# Reading a minibinder's interface with an MmcQ-like protein

A phenylalanine sits in a loop of the target, an MmcQ-like protein from Bacteroidales, and side chains from the fourth helix of an 89-residue minibinder gather around it. Nearby, a second target loop presents tryptophan, histidine, methionine and asparagine. All structures and binding changes described here come from computation on predicted interfaces, not from measurement.

Target sequence: MDVETIREYCLSLPLATEDLPFDETSLAFRVKGKIFAMLDLENPQWFVLKCKPEHAVALRARHAEITGAWHMNKTHWNQIDMFGSLPDALIRAMIRHSYAEVAKKLPKRDREANPEMMTTAKADNIQDYV

Starting binder: SRAIMNLAEYVIAEAKAIVKNLDAGKGKKLVREAQKEAKKIPGSQSLQRFLREYMNMLKAAKSGKEKLEIMKKLVGKLLKFVYFNFLSQ

Structure prediction before any mutation:
Amino acid sequence: MDVETIREYCLSLPLATEDLPFDETSLAFRVKGKIFAMLDLENPQWFVLKCKPEHAVALRARHAEITGAWHMNKTHWNQIDMFGSLPDALIRAMIRHSYAEVAKKLPKRDREANPEMMTTAKADNIQDYV
Amino acid sequence: SRAIMNLAEYVIAEAKAIVKNLDAGKGKKLVREAQKEAKKIPGSQSLQRFLREYMNMLKAAKSGKEKLEIMKKLVGKLLKFVYFNFLSQ
Repeated sequence: MDVETIREYCLSLPLATEDLPFDETSLAFRVKGKIFAMLDLENPQWFVLKCKPEHAVALRARHAEITGAWHMNKTHWNQIDMFGSLPDALIRAMIRHSYAEVAKKLPKRDREANPEMMTTAKADNIQDYV
Repeated sequence: SRAIMNLAEYVIAEAKAIVKNLDAGKGKKLVREAQKEAKKIPGSQSLQRFLREYMNMLKAAKSGKEKLEIMKKLVGKLLKFVYFNFLSQ
């Protein structure tokens, strides 16, 4: 997947927005204000996604392209080498999983007000890939 | 923890002021205060090494423009560190 396809897929998720909260090159994707993905516009090789800890361990064990970085909580956040050989289906599943993990932890009022968001979060199929 | 929140609050407030006012002298102060807070965080050796690198870059910079670019990168990386380690759950 290229950067533009990743961006379009992230923004296709319910309530997804994008902004530059840290610098001019770190494009963050948010749901209800919480980051679920981040692209490096200066170095588009790297893509950051949230992940349930047991799945992060399993994915890193199976894929050299998936690592942690020094500036992140490695228990919950993966860094993906987008120039590697990961299948597009896996990358899309990891995006959906990250979105789901963030959406499930939003305040109850936000979850109740946004059923399309929760329907999308329930479609998380990361189990098929670990 | 309280040290992490102190770092986040200090970095956000001071970094925005430094960038807006182009005050390279306050850049070194920002790094020194971030270093004090980082030492309170267990397992922060990479963050401490990063801060030392940026202090050296600030000391070596010859112009206000160079210092400002160094400070923008420093602020962005500190904000990412705080967010992805502590604010994102």

Every mutation is in the binder. Each mutant is made from the best design so far and compared with it, beginning with the starting binder.

## 1. Mutant S88H

Problem: Binder Ser88, in the loop after helix 4, packs against and hydrogen-bonds to target Trp77, while its backbone bonds to target Lys50. How does S88H alter the interaction?

Solution: The predicted interaction is diminished. No reliable bound arrangement emerges, but a histidine ring may be too bulky for the space beside the tryptophan.

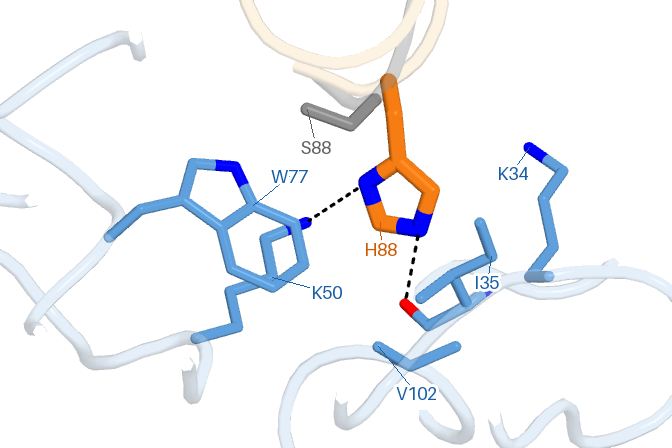
S88H near target Lys50 and Trp77, with the old side chain gray, the new one orange and target residues blue. Throughout, dashed lines are the polar contacts of just the one model drawn; the text follows the consensus of the predictions, so the two can differ.

## 2. Mutant N85Q

Problem: Binder Asn85, on helix 4, hydrogen-bonds to the backbone of target His71 and Asn73 and rests against target Met72. How does binding shift, if at all, with N85Q?

Solution: Computed binding shifts downward, and the binder's placement becomes uncertain. Glutamine keeps the amide, but its extra methylene probably carries that group out of register with the target backbone.

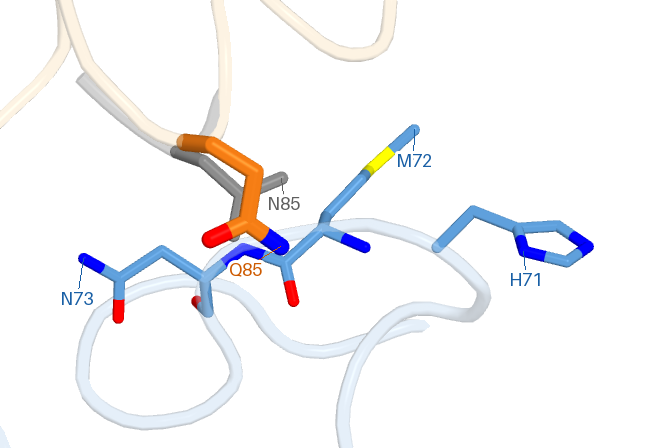
N85Q beside target His71, Met72 and Asn73.

## 3. Mutant F81N

Problem: Binder Phe81, on helix 4, lies against target His71. Would the F81N mutant bind more weakly or more strongly?

Solution: More weakly, the prediction says, with no dependable picture of the new contacts. A small polar amide may be a poor substitute for nonpolar surface here, and asparagine also tends to destabilize helices.

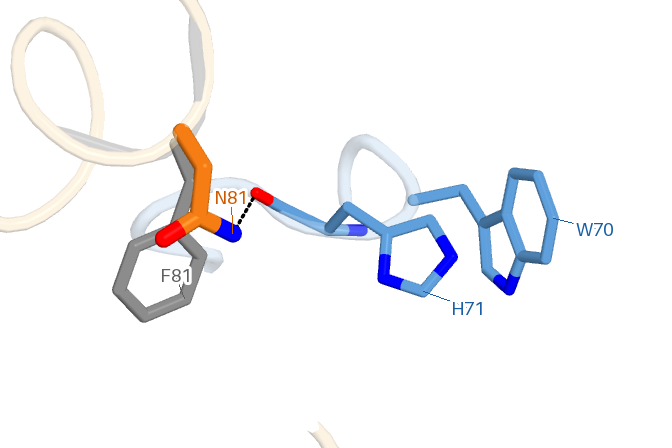
F81N with target Trp70 and His71.

## 4. Mutant Q89E

Problem: Gln89, the binder's last residue, only grazes target His76 and Lys105. True or false: Q89E costs the binder some binding.

Solution: False; predicted binding is about the same, and the mutation is not kept. The glutamate finds no lasting partner despite the nearby lysine, perhaps because the chain end is too mobile to hold a salt bridge.

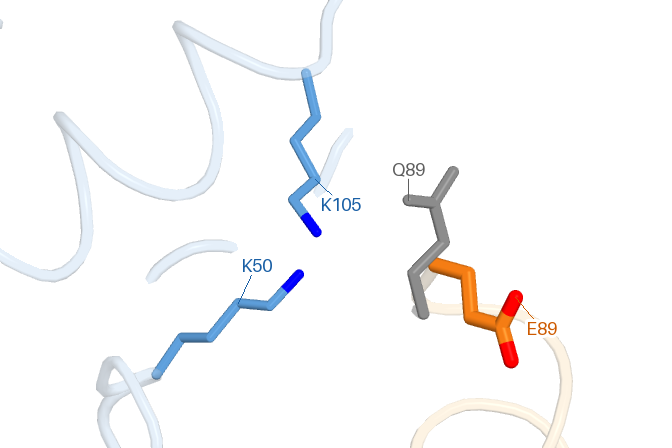
Q89E with target Lys50 and Lys105.

## 5. Mutant F84E

Problem: Binder Phe84, on helix 4, nestles among target Phe22, Ile35, Met38, Met72 and Trp77, and shares a main-chain hydrogen bond with target Asn73. Is binding worse or better with F84E?

Solution: Far worse in the model, which yields no trustworthy complex. Burying a carboxylate in this oily pocket would strip away its water with little in return, besides sacrificing the ring's packing.

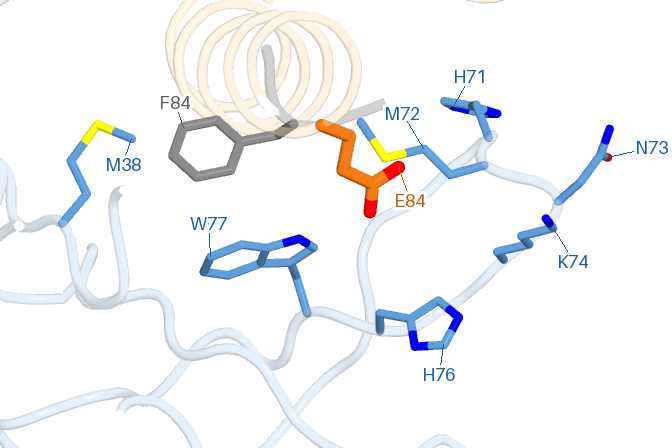
F84E among target Met38, Met72, Asn73 and Trp77.

## 6. Mutant Y83D

Problem: Binder Tyr83, on helix 4, leans on target Phe22 and Ile35 and hydrogen-bonds to that isoleucine's backbone. Is Y83D expected to enhance or reduce affinity?

Solution: It is expected to reduce affinity sharply, and the bound geometry is unresolved. Aspartate is probably too short to reach the target backbone, and it puts a charge against nonpolar neighbors.

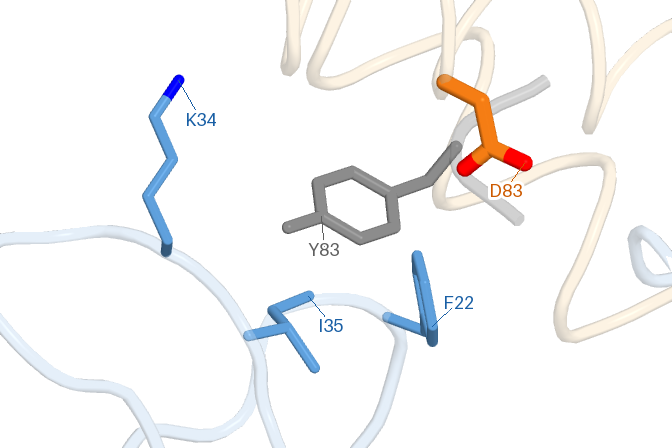
Y83D beside target Phe22, Lys34 and Ile35.

## 7. Mutant R2E

Problem: Binder Arg2, on helix 1, has no persistent contact with the target. How does the charge reversal R2E alter the interaction?

Solution: It leaves the modelled interaction essentially unaltered and is not carried forward. Glutamate does not engage the target either, so charge this far from the interface seems to matter little.

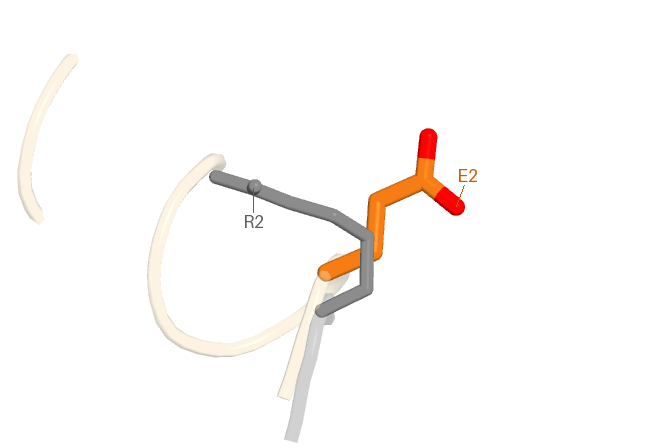
R2E, with no target residue close enough to draw.

## 8. Mutant S88F

Problem: Binder Ser88 hydrogen-bonds to target Lys50 and Trp77 and sits against the tryptophan. Which way, if any, does binding shift with S88F?

Solution: Predicted binding shifts steeply downward, without a settled docking position. Phenylalanine fares worse than histidine, plausibly because it is larger still and its side chain cannot replace serine's hydrogen bond.

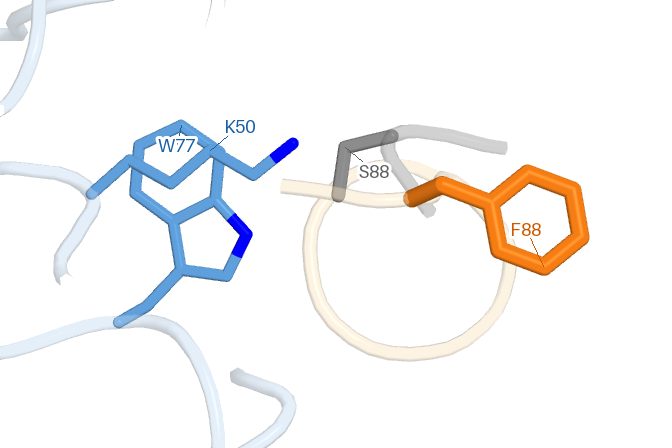
S88F laid onto the earlier design's pose, with target Lys50 and Trp77.

## 9. Mutant F84Y

Problem: Binder Phe84 occupies the hydrophobic pocket that includes target Met38 and Trp77. F84Y adds a hydroxyl to its ring. Would this mutant bind more weakly or more strongly?

Solution: Much more weakly, by prediction, and its contacts cannot be assigned with confidence. The pocket may offer neither room nor a hydrogen-bond partner for a polar group at the ring's tip.

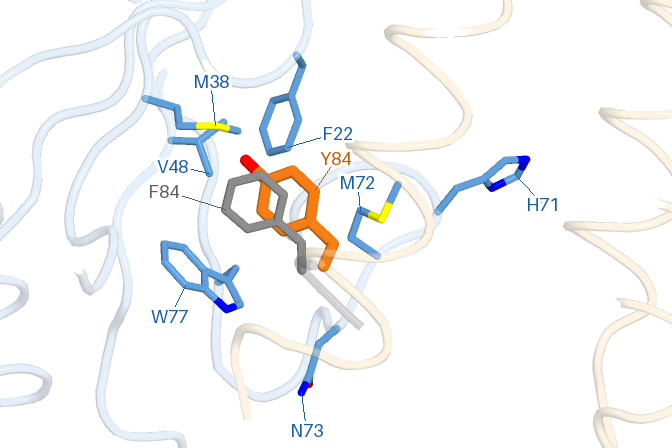
F84Y among target Phe22, Met38, Val48, Met72 and Trp77.

## 10. Mutant F84D

Problem: The ring of binder Phe84 touches aromatic, aliphatic and sulfur-bearing target side chains. True or false: replacing it with aspartate, F84D, costs binding.

Solution: True; much of the computed binding is lost, along with any well-defined complex. As with glutamate, the likely causes are an underfilled pocket and a charge in nonpolar surroundings.

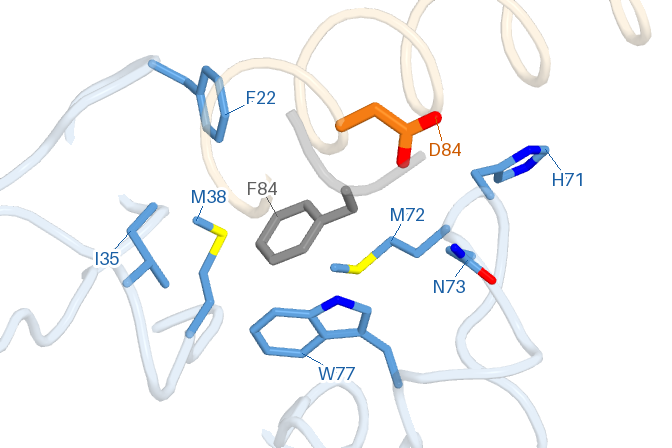
F84D among target Phe22, Ile35, Met38, Met72 and Trp77.

## 11. Mutant K80F

Problem: Binder Lys80, on helix 4, lies along target Phe22 and Met38, forms a salt bridge with target Asp23 and hydrogen-bonds to target Ser26. Is binding worse or better with K80F?

Solution: Predicted binding is far worse, and the mutant cannot be placed reliably. Lysine pairs a greasy stem with a charged tip; phenylalanine might imitate the stem, but presumably leaves the polar partners unsatisfied.

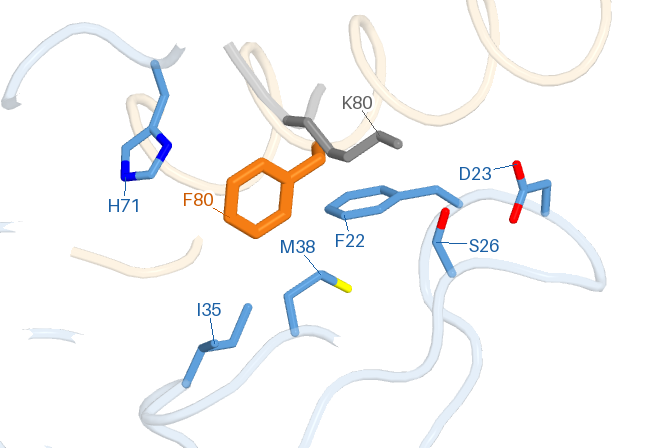
K80F with target Phe22, Asp23, Ser26 and Met38.

## 12. Mutant G76Y

Problem: Binder Gly76, on helix 4, just brushes target Phe22 and Asp23. Is G76Y expected to enhance or reduce affinity?

Solution: A large reduction is expected, with no convincing bound structure. The helix may pass so close to this target loop that a tyrosine would push the two apart.

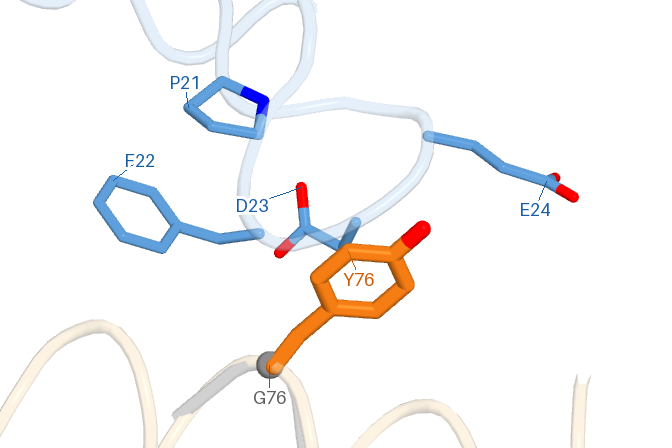
G76Y laid onto the earlier design's pose, with target Pro21, Phe22, Asp23 and Glu24.

## 13. Mutant Y83F

Problem: Binder Tyr83 packs against target Phe22 and Ile35 and bonds to the latter's backbone. Y83F keeps the ring and removes the hydroxyl. How does it alter the interaction?

Solution: The modelled interaction is greatly diminished, and the pose is left in doubt. Together with Y83D, this suggests that the position needs a hydrogen-bond donor held at the length of a ring; packing alone seems insufficient.

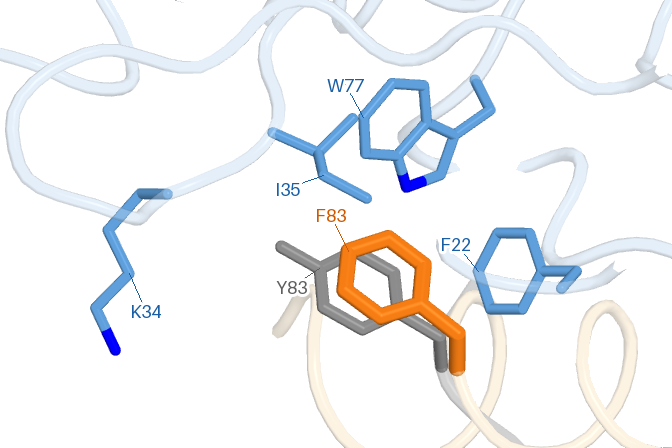
Y83F with target Phe22, Lys34, Ile35 and Trp77.

## 14. Mutant F81V

Problem: Binder Phe81 rests its ring on target His71. How does binding shift, if at all, with the smaller, branched side chain of F81V?

Solution: Predicted binding hardly shifts, so the starting binder remains the best design so far. Valine only skims the histidine, and binder Phe50 loses its packing against target Trp70. Set beside F81N, this suggests that nonpolar character matters more here than the ring does.

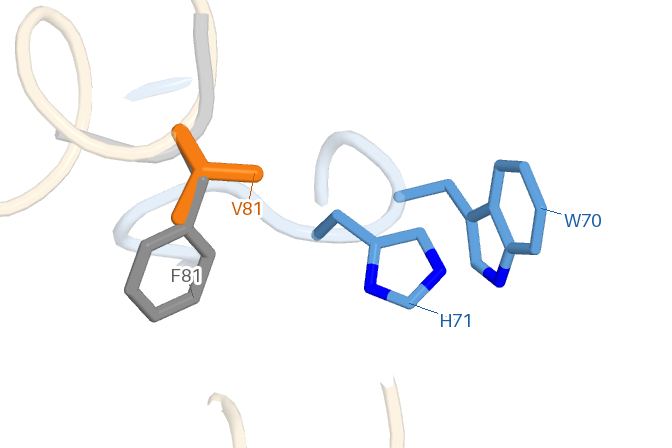
F81V beside target Trp70 and His71.

## 15. Mutant G76I

Problem: Binder Gly76 makes only glancing contact with target Phe22 and Asp23. Would the G76I mutant bind more weakly or more strongly?

Solution: More weakly, the model suggests, though it gives no firm placement. The penalty is milder than tyrosine's, which fits crowding that grows with side-chain size. Light contact need not mean spare room.

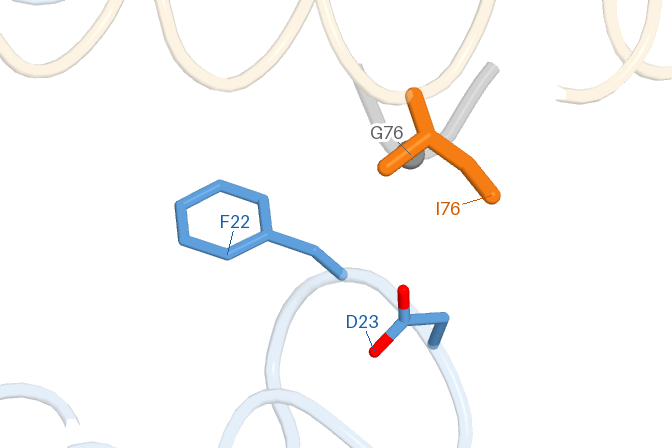
G76I beside target Phe22 and Asp23.

## 16. Mutant R49E

Problem: Binder Arg49, on helix 3, makes no sustained contact with the target. True or false: R49E costs the binder some binding.

Solution: False; predicted binding rises greatly, and this mutant becomes the best design so far. Binder Glu49 only brushes target His71, but binder Ser46 gains a hydrogen bond to that histidine, while binder Phe50 comes away from target Trp70. Exchanging a long cation for a shorter anion may let helix 3 settle against the histidine, although the contacts alone do not explain so large a gain.

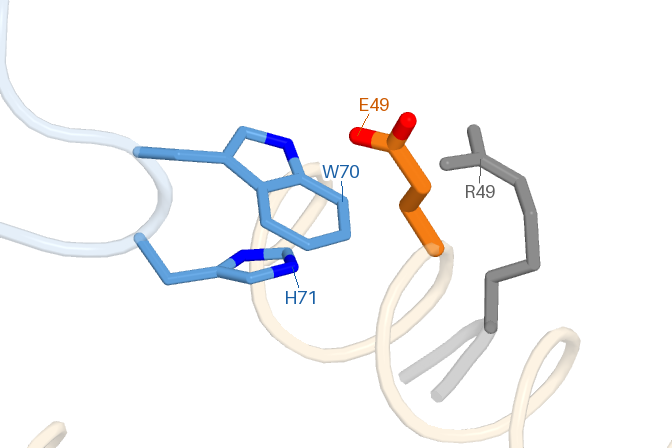
R49E with target Trp70 and His71.

## 17. Mutant F50I

Problem: With R49E in place, binder Phe50 on helix 3 packs against target His71. Is binding worse or better when F50I is added?

Solution: Better, by prediction, and both mutations are carried forward. Binder Ile50 still packs against the histidine, binder Glu49 and Lys77 now hydrogen-bond to it, and binder Ser46 trades its hydrogen bond for packing. The more compact side chain probably lets its neighbors close around the histidine.

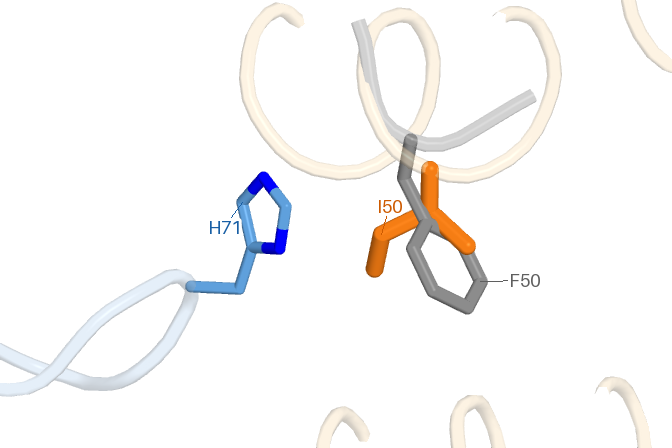
F50I beside target His71.

## 18. Mutant F84I

Problem: In the R49E/F50I design, binder Phe84 still sits among target Phe22, Ile35, Met38, Met72 and Trp77. Is F84I expected to enhance or reduce affinity?

Solution: It is expected to reduce affinity severely, and no credible bound arrangement appears. Hydrophobicity alone seems inadequate: a short, branched side chain probably cannot fill the space taken by a flat ring.

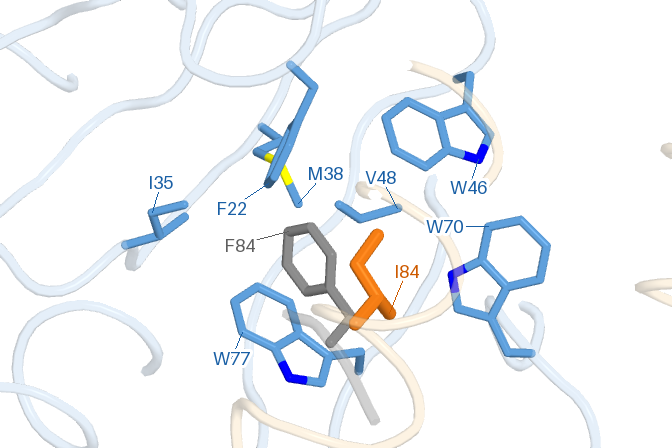
F84I among target Phe22, Ile35, Met38, Val48 and Trp77.

## What this target wants from a binder

The best design overall is R49E/F50I, predicted to bind far better than the starting binder.

Final sequence: SRAIMNLAEYVIAEAKAIVKNLDAGKGKKLVREAQKEAKKIPGSQSLQEILREYMNMLKAAKSGKEKLEIMKKLVGKLLKFVYFNFLSQ

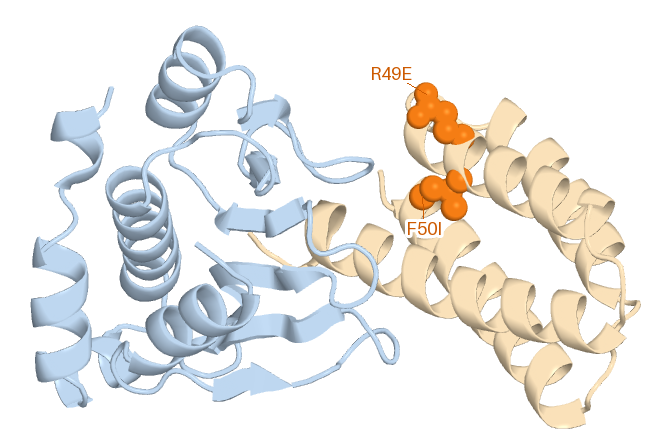
The whole final complex, with the target pale blue, the binder pale orange and the R49E/F50I side chains as orange spheres.

The predictions favor an interface anchored by binder helix 4. Position 84 wants phenylalanine in the target's hydrophobic pocket, where acids, tyrosine and isoleucine all fare badly. Position 83 wants tyrosine, apparently for a hydroxyl that reaches the backbone of target Ile35. Position 80 suits lysine, which crosses target Phe22 and pairs with target Asp23, and position 85 suits the short amide of asparagine.

Around target His71, the predictions favor glutamate over arginine at binder position 49 and, with that in place, isoleucine over phenylalanine at 50. Binder position 81 accepts either nonpolar residue tried, while the binder's ends tolerate the charge changes tested.

They also favor keeping binder Gly76 and Ser88 small. The changes to avoid, on this computed evidence, are bulk at those positions, polar groups in the hydrophobic pocket, and seemingly conservative swaps that remove or displace a hydrogen bond to the target's backbone.